# A nanobody against a Pseudomonas IS110 family transposase

Target transposase sequence: MISYFVGLDVSKATLDVGFLPESIPQFQVRNDSEGFAQLIACLNELEVERVLLEATGGYERAVFKALRLEGLNVVRVNPRRCRDYASAMGKIAKTDKIDAQMLARFARDFEDCRR

Starting nanobody (VHH) sequence: EVQLQASGGGLVQAGGSLRLSCAASGRTAFIIGYAWFRQAPGKEREFVTAIQKTGDSTSYTDSVKGRFTISRDNAKNTVYLEMNSLKPEDTAVYYCATAYRVLDDGDYKPSSFAYWGQGTQVTVSS

Predicted complex (target, then binder):
Amino acid sequence: MISYFVGLDVSKATLDVGFLPESIPQFQVRNDSEGFAQLIACLNELEVERVLLEATGGYERAVFKALRLEGLNVVRVNPRRCRDYASAMGKIAKTDKIDAQMLARFARDFEDCRR
Amino acid sequence: EVQLQASGGGLVQAGGSLRLSCAASGRTAFIIGYAWFRQAPGKEREFVTAIQKTGDSTSYTDSVKGRFTISRDNAKNTVYLEMNSLKPEDTAVYYCATAYRVLDDGDYKPSSFAYWGQGTQVTVSS
């Protein structure tokens, strides 16, 4: 039984979905109700330990709600924590964006202090 | 974990028709879209047509436009290619593939596709 950690890179029009382990190719859906349904269908075929995305106060709100209502362990993390994680992992990109694969790694290493 | 099985190829005279089908099995929830590619002997694999699993988006390479029609049956996880007015230059191995991303931006490189069938031969005689 393989458990997956999932990172969501949320954009205005699309969601990029990354996995750890990387046995599942990264894929992309629309950032709308149809895309949420596709994403949920995919995740329900897996053992998903955690889904992680940045809390940007914008385009991520709808998908966060949809995943939480589905009962998935989804967490929102402020962008500063995501950048600190990326720096600690030695992936200091010149870009200011954290991709879906980095978010999946953060989902694995995330400490859930609220439980 | 997705398997694609293409069928329906064969030998046909120019001007004739063929219908290809490609059935997906396994973890089909991951399929975002389907495409057909083809590869003639001595040539690179080239894009033919694509369809998204949801919505109305389709695309065709110019050389098949008006002659080929892609369709899907999501209940059967199957994509089809109806080929009419076939020409000798359509002779190739036809491959079906699944997309792992939205196909809205016109990027139809093979690297955009997650799983591939083994192909089915189409031969068009003059």

The site spans a target strand (Phe27 to Arg30), the loop before it (Ser23 to Gln26) and a helix (Glu34 to Glu45). Numbering is sequential along each chain, not an antibody scheme, and residues belong to the nanobody unless marked as the target's.

All structures and effects come from comparing computed models, not from measurement. Each mutant is made from, and judged against, the working design, meaning the best so far.

## CDR1 and CDR3 along the target strand

Problem: Should I expect p.Ile31Leu + p.Asp104Asn to leave predicted binding intact, or change it?

Solution: Change it, much for the worse. The mutant has no reliable placement on the target. Ile31 in CDR1 only grazes target Gln38 and Asp104 in CDR3 has no steady partner, so the contacts do not explain the loss.

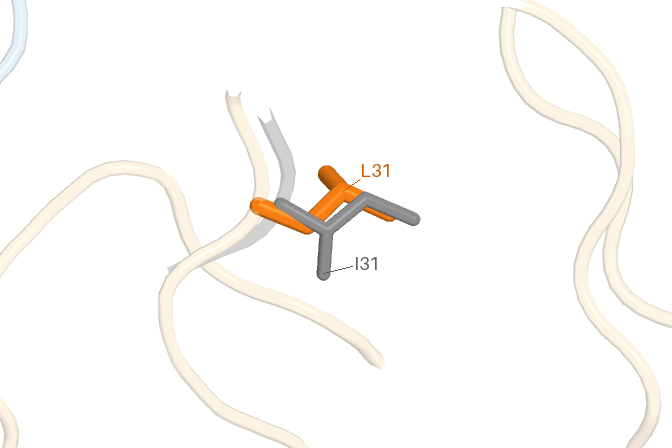
p.Ile31Leu, with no target residue near enough to draw; close-ups show old side chains in gray, new ones in orange and target residues in blue. The close-ups each come from a single predicted structure, whose polar contacts are dashed; only those that persist from model to model count as bonds in the text.

Problem: Tighter or looser predicted binding after p.Arg27Met + p.Val102Glu?

Solution: Much looser, with no dependable binding mode. Arg27 in CDR1 only brushes target Glu45 and Leu46, but Val102 in CDR3 lies against target Gln28, Val29 and Arg30, with a backbone hydrogen bond to Gln28. A longer, charged side chain may not fit there.

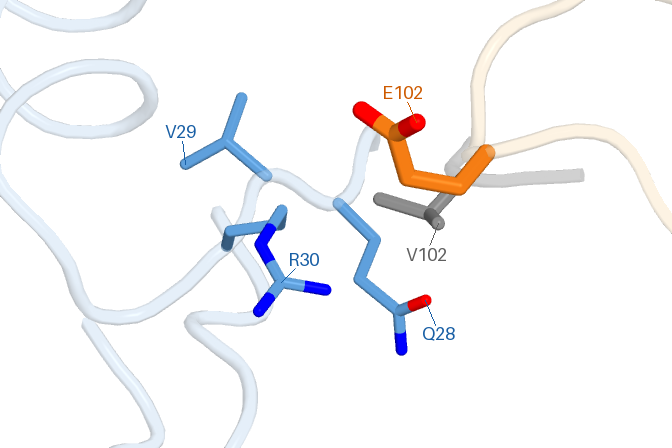
p.Val102Glu beside target Gln28, Val29 and Arg30.

Problem: Does p.Phe30Gly + p.Gly55Ser + p.Tyr100Asn + p.Arg101Lys reduce predicted binding?

Solution: Yes, sharply, and the complex becomes uncertain. Phe30 covers a hydrophobic patch of target Phe19, Ile24, Phe27, Cys42 and Leu46, which glycine would probably leave bare. Tyr100 and Arg101 also touch the target strand, and Gly55 skims target Glu34, so the blame cannot be assigned.

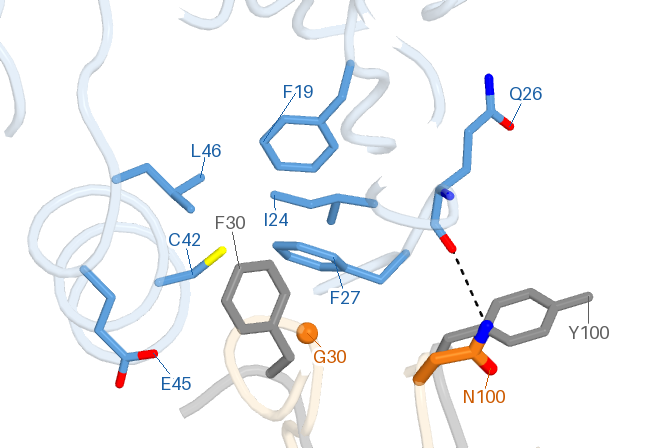
p.Phe30Gly and p.Tyr100Asn near target Phe19, Ile24, Phe27, Cys42 and Leu46.

Problem: Should I expect p.Phe30Tyr + p.Ile32Leu to preserve modelled binding, or change it?

Solution: Change it, greatly for the worse, leaving no credible arrangement. Both original residues rest on target Phe27. Tyrosine may push a hydroxyl into nonpolar surroundings, and leucine's different branching may spoil the fit.

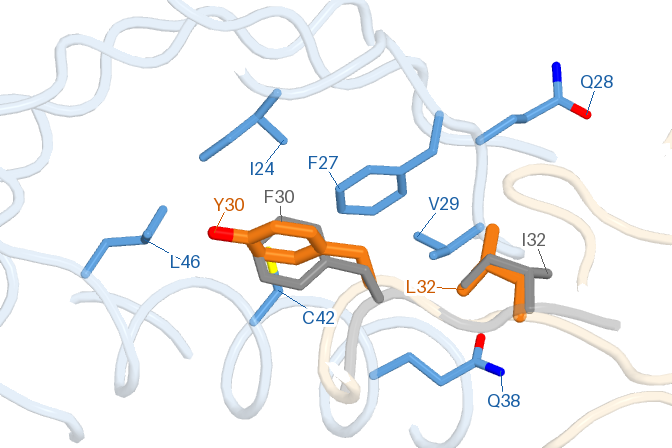
p.Phe30Tyr and p.Ile32Leu around target Ile24, Phe27 and Cys42.

Problem: Tighter or looser predicted binding after p.Ala29Val + p.Ile32Lys + p.Arg101Ser?

Solution: Far looser, again without a trustworthy fit, so the starting sequence remains the working design. Ala29 sits against target Cys42 and Glu45, and Arg101 against target Gln28. One plausible cost is lysine's charge where Ile32 meets the ring of target Phe27.

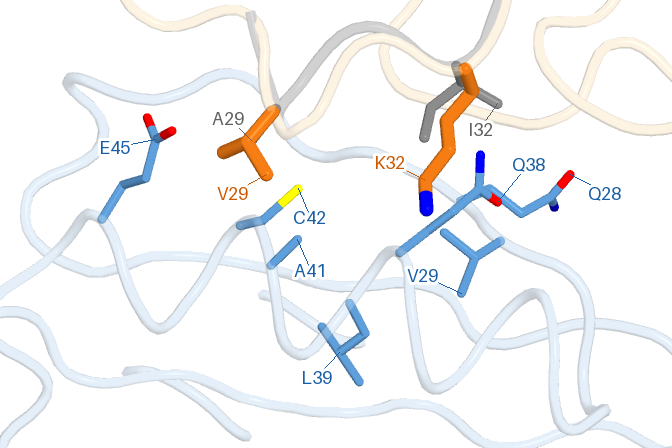
p.Ile32Lys and p.Ala29Val, overlaid on the earlier pose, near target Val29, Gln38, Cys42 and Glu45.

## CDR2 and the target helix

Problem: Does p.Thr54Asn + p.Tyr100Asn reduce predicted binding?

Solution: No, it increases it, and this becomes the working design. Thr54 in CDR2 only skims the target, whereas Asn54 hydrogen-bonds to target Gln38, a natural pairing of amides. Asn100 keeps tyrosine's contact with target Phe27 and its backbone-to-backbone hydrogen bond with target Gln28. The new bond may explain the gain, though neither mutation is tested alone.

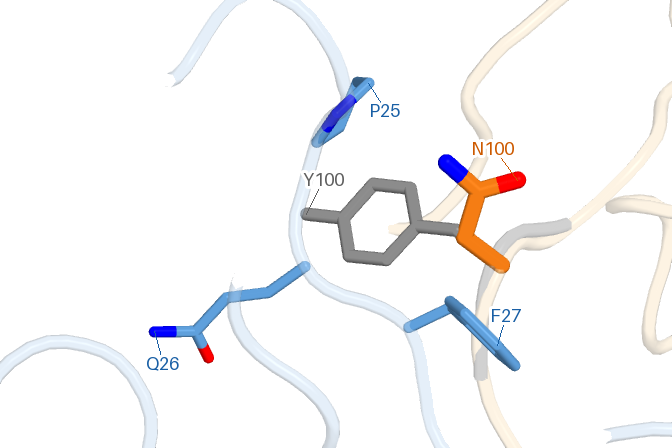
p.Tyr100Asn beside target Pro25, Gln26 and Phe27.

Problem: Should I expect p.Phe30Ile + p.Asn54Thr + p.Gly55Ser + p.Asp104Thr to leave predicted binding intact, or change it?

Solution: Change it, for the worse. Ile30 reaches only target Pro25 and Phe27, and Thr54 touches target Gln38 without the hydrogen bond. Thr104 loses the salt bridge that Asp104 makes with target Arg30 in the working design. Ala29 and Ile32 also lose packing, so the cost is probably shared.

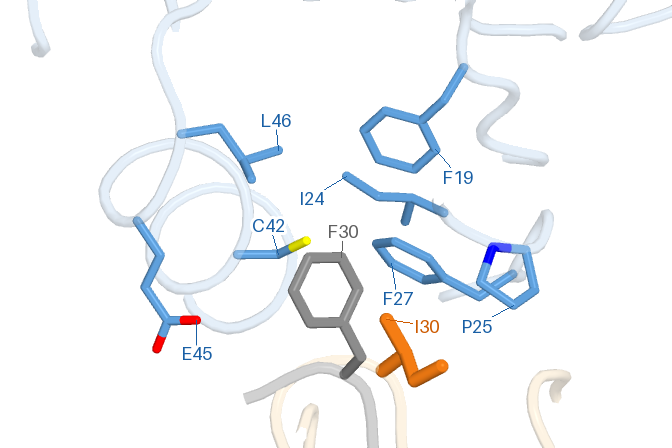
p.Phe30Ile among target Phe19, Ile24, Pro25, Phe27 and Cys42.

Problem: Tighter or looser predicted binding after p.Ala29Thr + p.Phe30Leu + p.Gln52Glu + p.Arg101Lys?

Solution: Tighter, and all four are carried forward. Thr29 keeps alanine's contacts, adds target Ala41 and hydrogen-bonds to target Glu45, which also gains a salt bridge from Arg27. Glu52 replaces Asp104 as the charged partner of target Arg30, and Lys101 settles against target Gln28. Leu30 covers a smaller patch, target Ile24, Pro25 and Phe27, so the new polar pairings may outweigh lost packing.

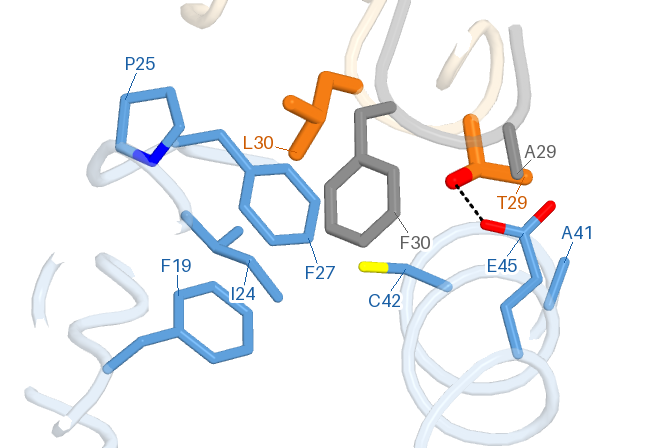
p.Phe30Leu and p.Ala29Thr facing target Ile24, Pro25, Phe27, Ala41, Cys42 and Glu45.

## Around target Glu45

Problem: Does p.Arg27Gly + p.Leu30Phe + p.Tyr115His reduce predicted binding?

Solution: Yes, heavily. Gly27 cannot bridge to target Glu45, Thr29 leaves target Ala41, and His115 in CDR3 loses a faint touch on target Pro25. Phe30 trades target Pro25 for Cys42. Since phenylalanine serves in earlier working designs, the missing salt bridge is the likelier cause.

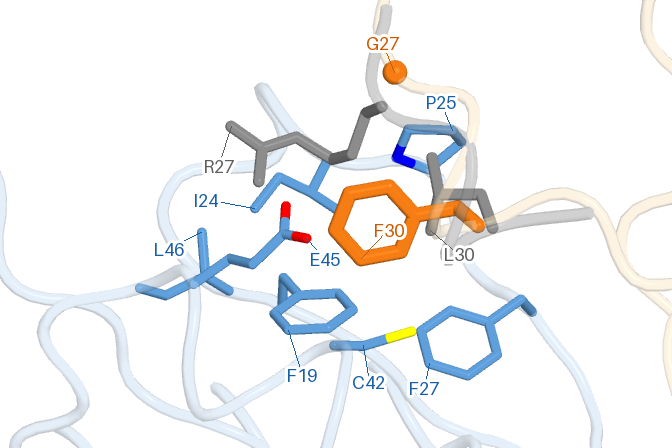
p.Leu30Phe and p.Arg27Gly near target Ile24, Phe27, Cys42 and Glu45.

Problem: Should I expect p.Arg27Lys + p.Lys53Asn + p.Asn100Gln to preserve modelled binding, or change it?

Solution: Change it, much for the worse. Lys27 keeps the charge but loses the bridge to target Glu45, merely brushing target Leu46. Positions 53 and 100 keep their contacts, and new ones from Asn54 and Gly55 to target Glu34 do not compensate. Arginine's reach and forked tip may matter beyond its charge.

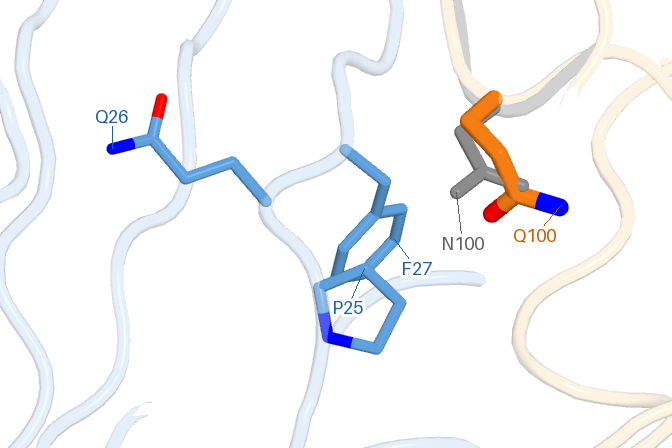
p.Asn100Gln beside target Pro25, Gln26 and Phe27.

## Main-chain contacts with strand and helix

Problem: Tighter or looser predicted binding after p.Arg27Lys + p.Val102Pro?

Solution: Much looser, with no convincing placement. Proline lacks an amide hydrogen and constrains the chain, which could break the backbone bond from position 102 to target Gln28. Lys27 also puts the bridge to target Glu45 at risk.

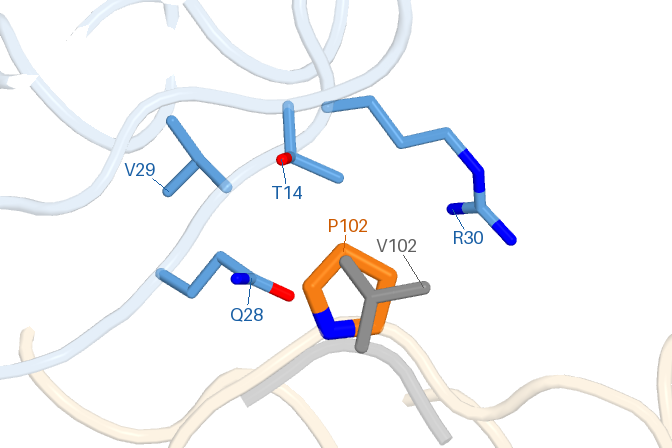
p.Val102Pro beside target Thr14, Gln28, Val29 and Arg30.

Problem: Does p.Ile31Leu + p.Val102Asp reduce predicted binding?

Solution: Yes, severely, and the binding mode is unresolved. Ile31 now makes a backbone hydrogen bond to target Gln38, which leucine could in principle keep. Aspartate, like glutamate earlier, may suit Val102's close packing poorly despite target Arg30 nearby. Both of these mutants carry a second change, so this remains an inference.

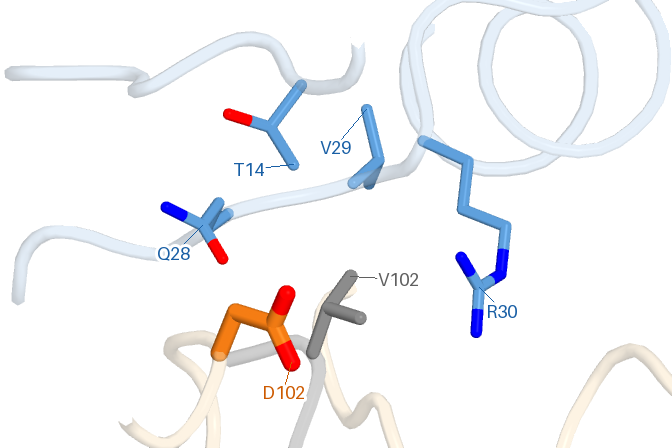
p.Val102Asp, overlaid on the earlier pose, beside target Thr14, Gln28, Val29 and Arg30.

Problem: Should I expect p.Thr29Tyr + p.Leu30Ile to leave predicted binding intact, or change it?

Solution: Change it, greatly for the worse. Tyr29 gains a backbone bond to target Gln38 but gives up target Ala41 and the hydrogen bond to target Glu45. Arg27's salt bridge disappears, and Ile30 misses target Ile24. The ring may be too bulky against the helix.

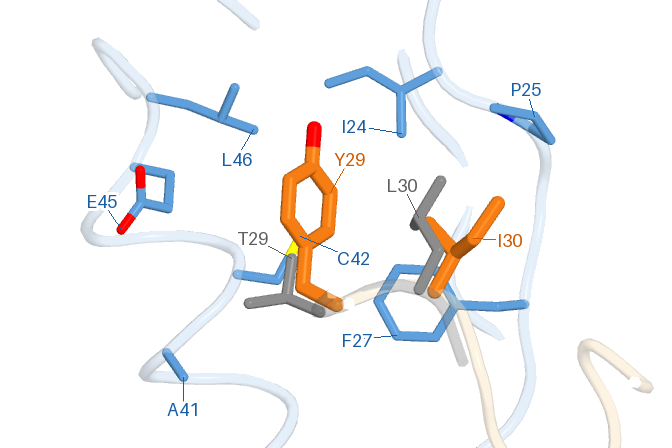
p.Thr29Tyr and p.Leu30Ile near target Ile24, Phe27, Ala41, Cys42 and Glu45.

## CDR1 over target Phe27

Problem: Tighter or looser predicted binding after p.Ile32Val + p.Gly33Ala + p.Lys53Arg?

Solution: Much tighter, making this the working design. Val32 exchanges isoleucine's packing against target Phe27 and Gln38 for light contact with those and target Gln28 and Val29. Ala33 has no steady partner, and Arg53, like lysine, only grazes target Gln38. Elsewhere, Thr29 gains a backbone bond to target Gln38 and Asn54 meets target Glu34. The loops may seat better, but the mutated residues' own contacts do not explain so large a gain.

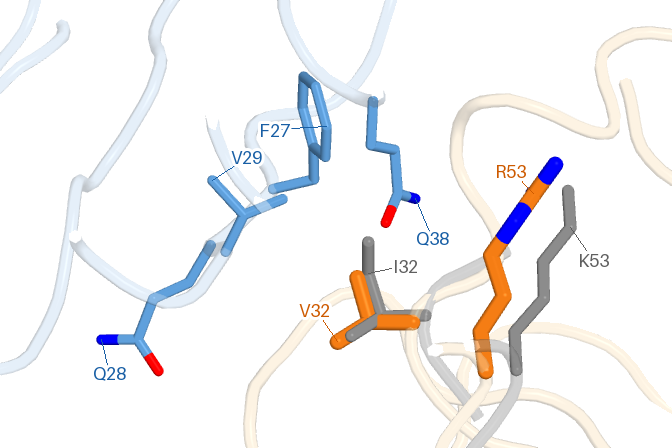
p.Ile32Val and p.Lys53Arg near target Phe27, Gln28, Val29 and Gln38.

Problem: Does p.Leu30Asp + p.Lys101Glu reduce predicted binding?

Solution: Yes, drastically, and no reliable complex emerges. Leu30 lies on target Pro25 and Phe27, where burying a carboxylate should be costly. Lys101 only brushes target Gln28, though reversing its charge may contribute.

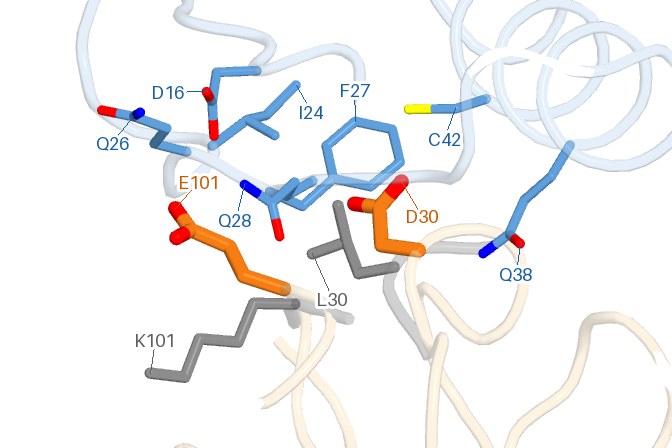
p.Leu30Asp and p.Lys101Glu, overlaid on the earlier pose, near target Asp16, Ile24, Phe27 and Gln28.

Problem: Should I expect p.Leu30Tyr + p.Val32Thr + p.Arg53Asn to preserve modelled binding, or change it?

Solution: Change it, much for the worse, leaving the placement uncertain. Tyr30 and Thr32 each bring a hydroxyl to positions beside target Phe27, probably a poor match. Asn53 also removes a charge near target Gln38.

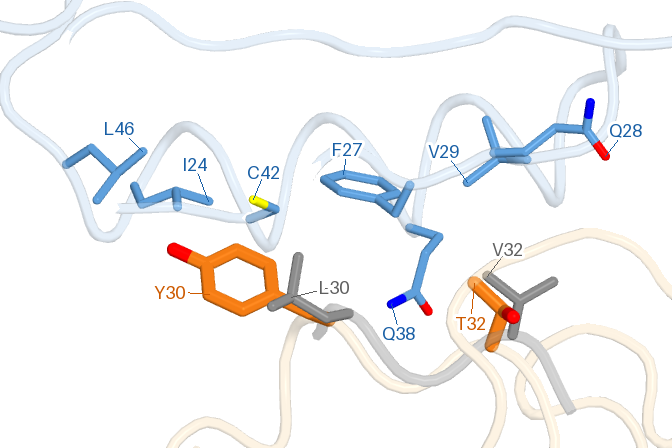
p.Leu30Tyr and p.Val32Thr around target Ile24, Phe27, Val29 and Gln38.

## The whole interface

The best design carries p.Ala29Thr + p.Phe30Leu + p.Ile32Val + p.Gly33Ala + p.Gln52Glu + p.Lys53Arg + p.Thr54Asn + p.Tyr100Asn + p.Arg101Lys. It is predicted to bind far better than the start, through a confidently modelled interface.

Final nanobody sequence: EVQLQASGGGLVQAGGSLRLSCAASGRTTLIVAYAWFRQAPGKEREFVTAIERNGDSTSYTDSVKGRFTISRDNAKNTVYLEMNSLKPEDTAVYYCATANKVLDDGDYKPSSFAYWGQGTQVTVSS

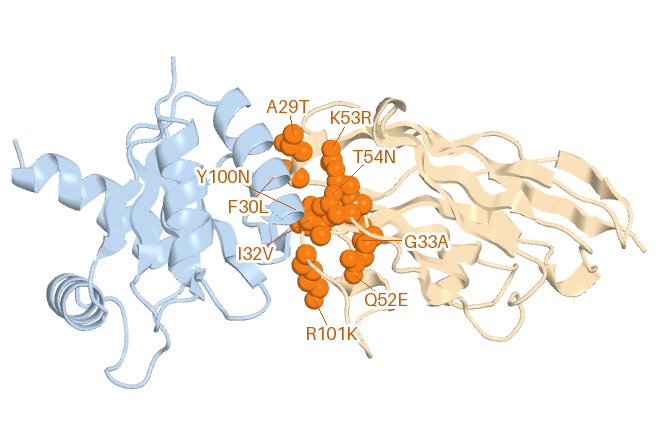
The final complex, with the target pale blue, the nanobody pale orange and side chains that differ from the start as orange spheres.

Along the target strand, the predictions favor backbone bonds from positions 100 and 102 to target Gln28, with valine at 102 and no need for a ring at 100. Over target Phe27 they favor nonpolar side chains: leucine or phenylalanine at 30, and valine or isoleucine at 32. Around that core they favor polar partners: Arg27 and the small Thr29 for target Glu45, Glu52 for target Arg30, and Asn54 plus the backbone at 29 and 31 for target Gln38.

They disfavor acids or proline at 102; glycine, aspartate, tyrosine or isoleucine at 30; leucine at 31; lysine, threonine or leucine at 32; a bulky ring at 29; and replacing Arg27, even with lysine. Every mutant combines several changes, so each single-position preference is an inference.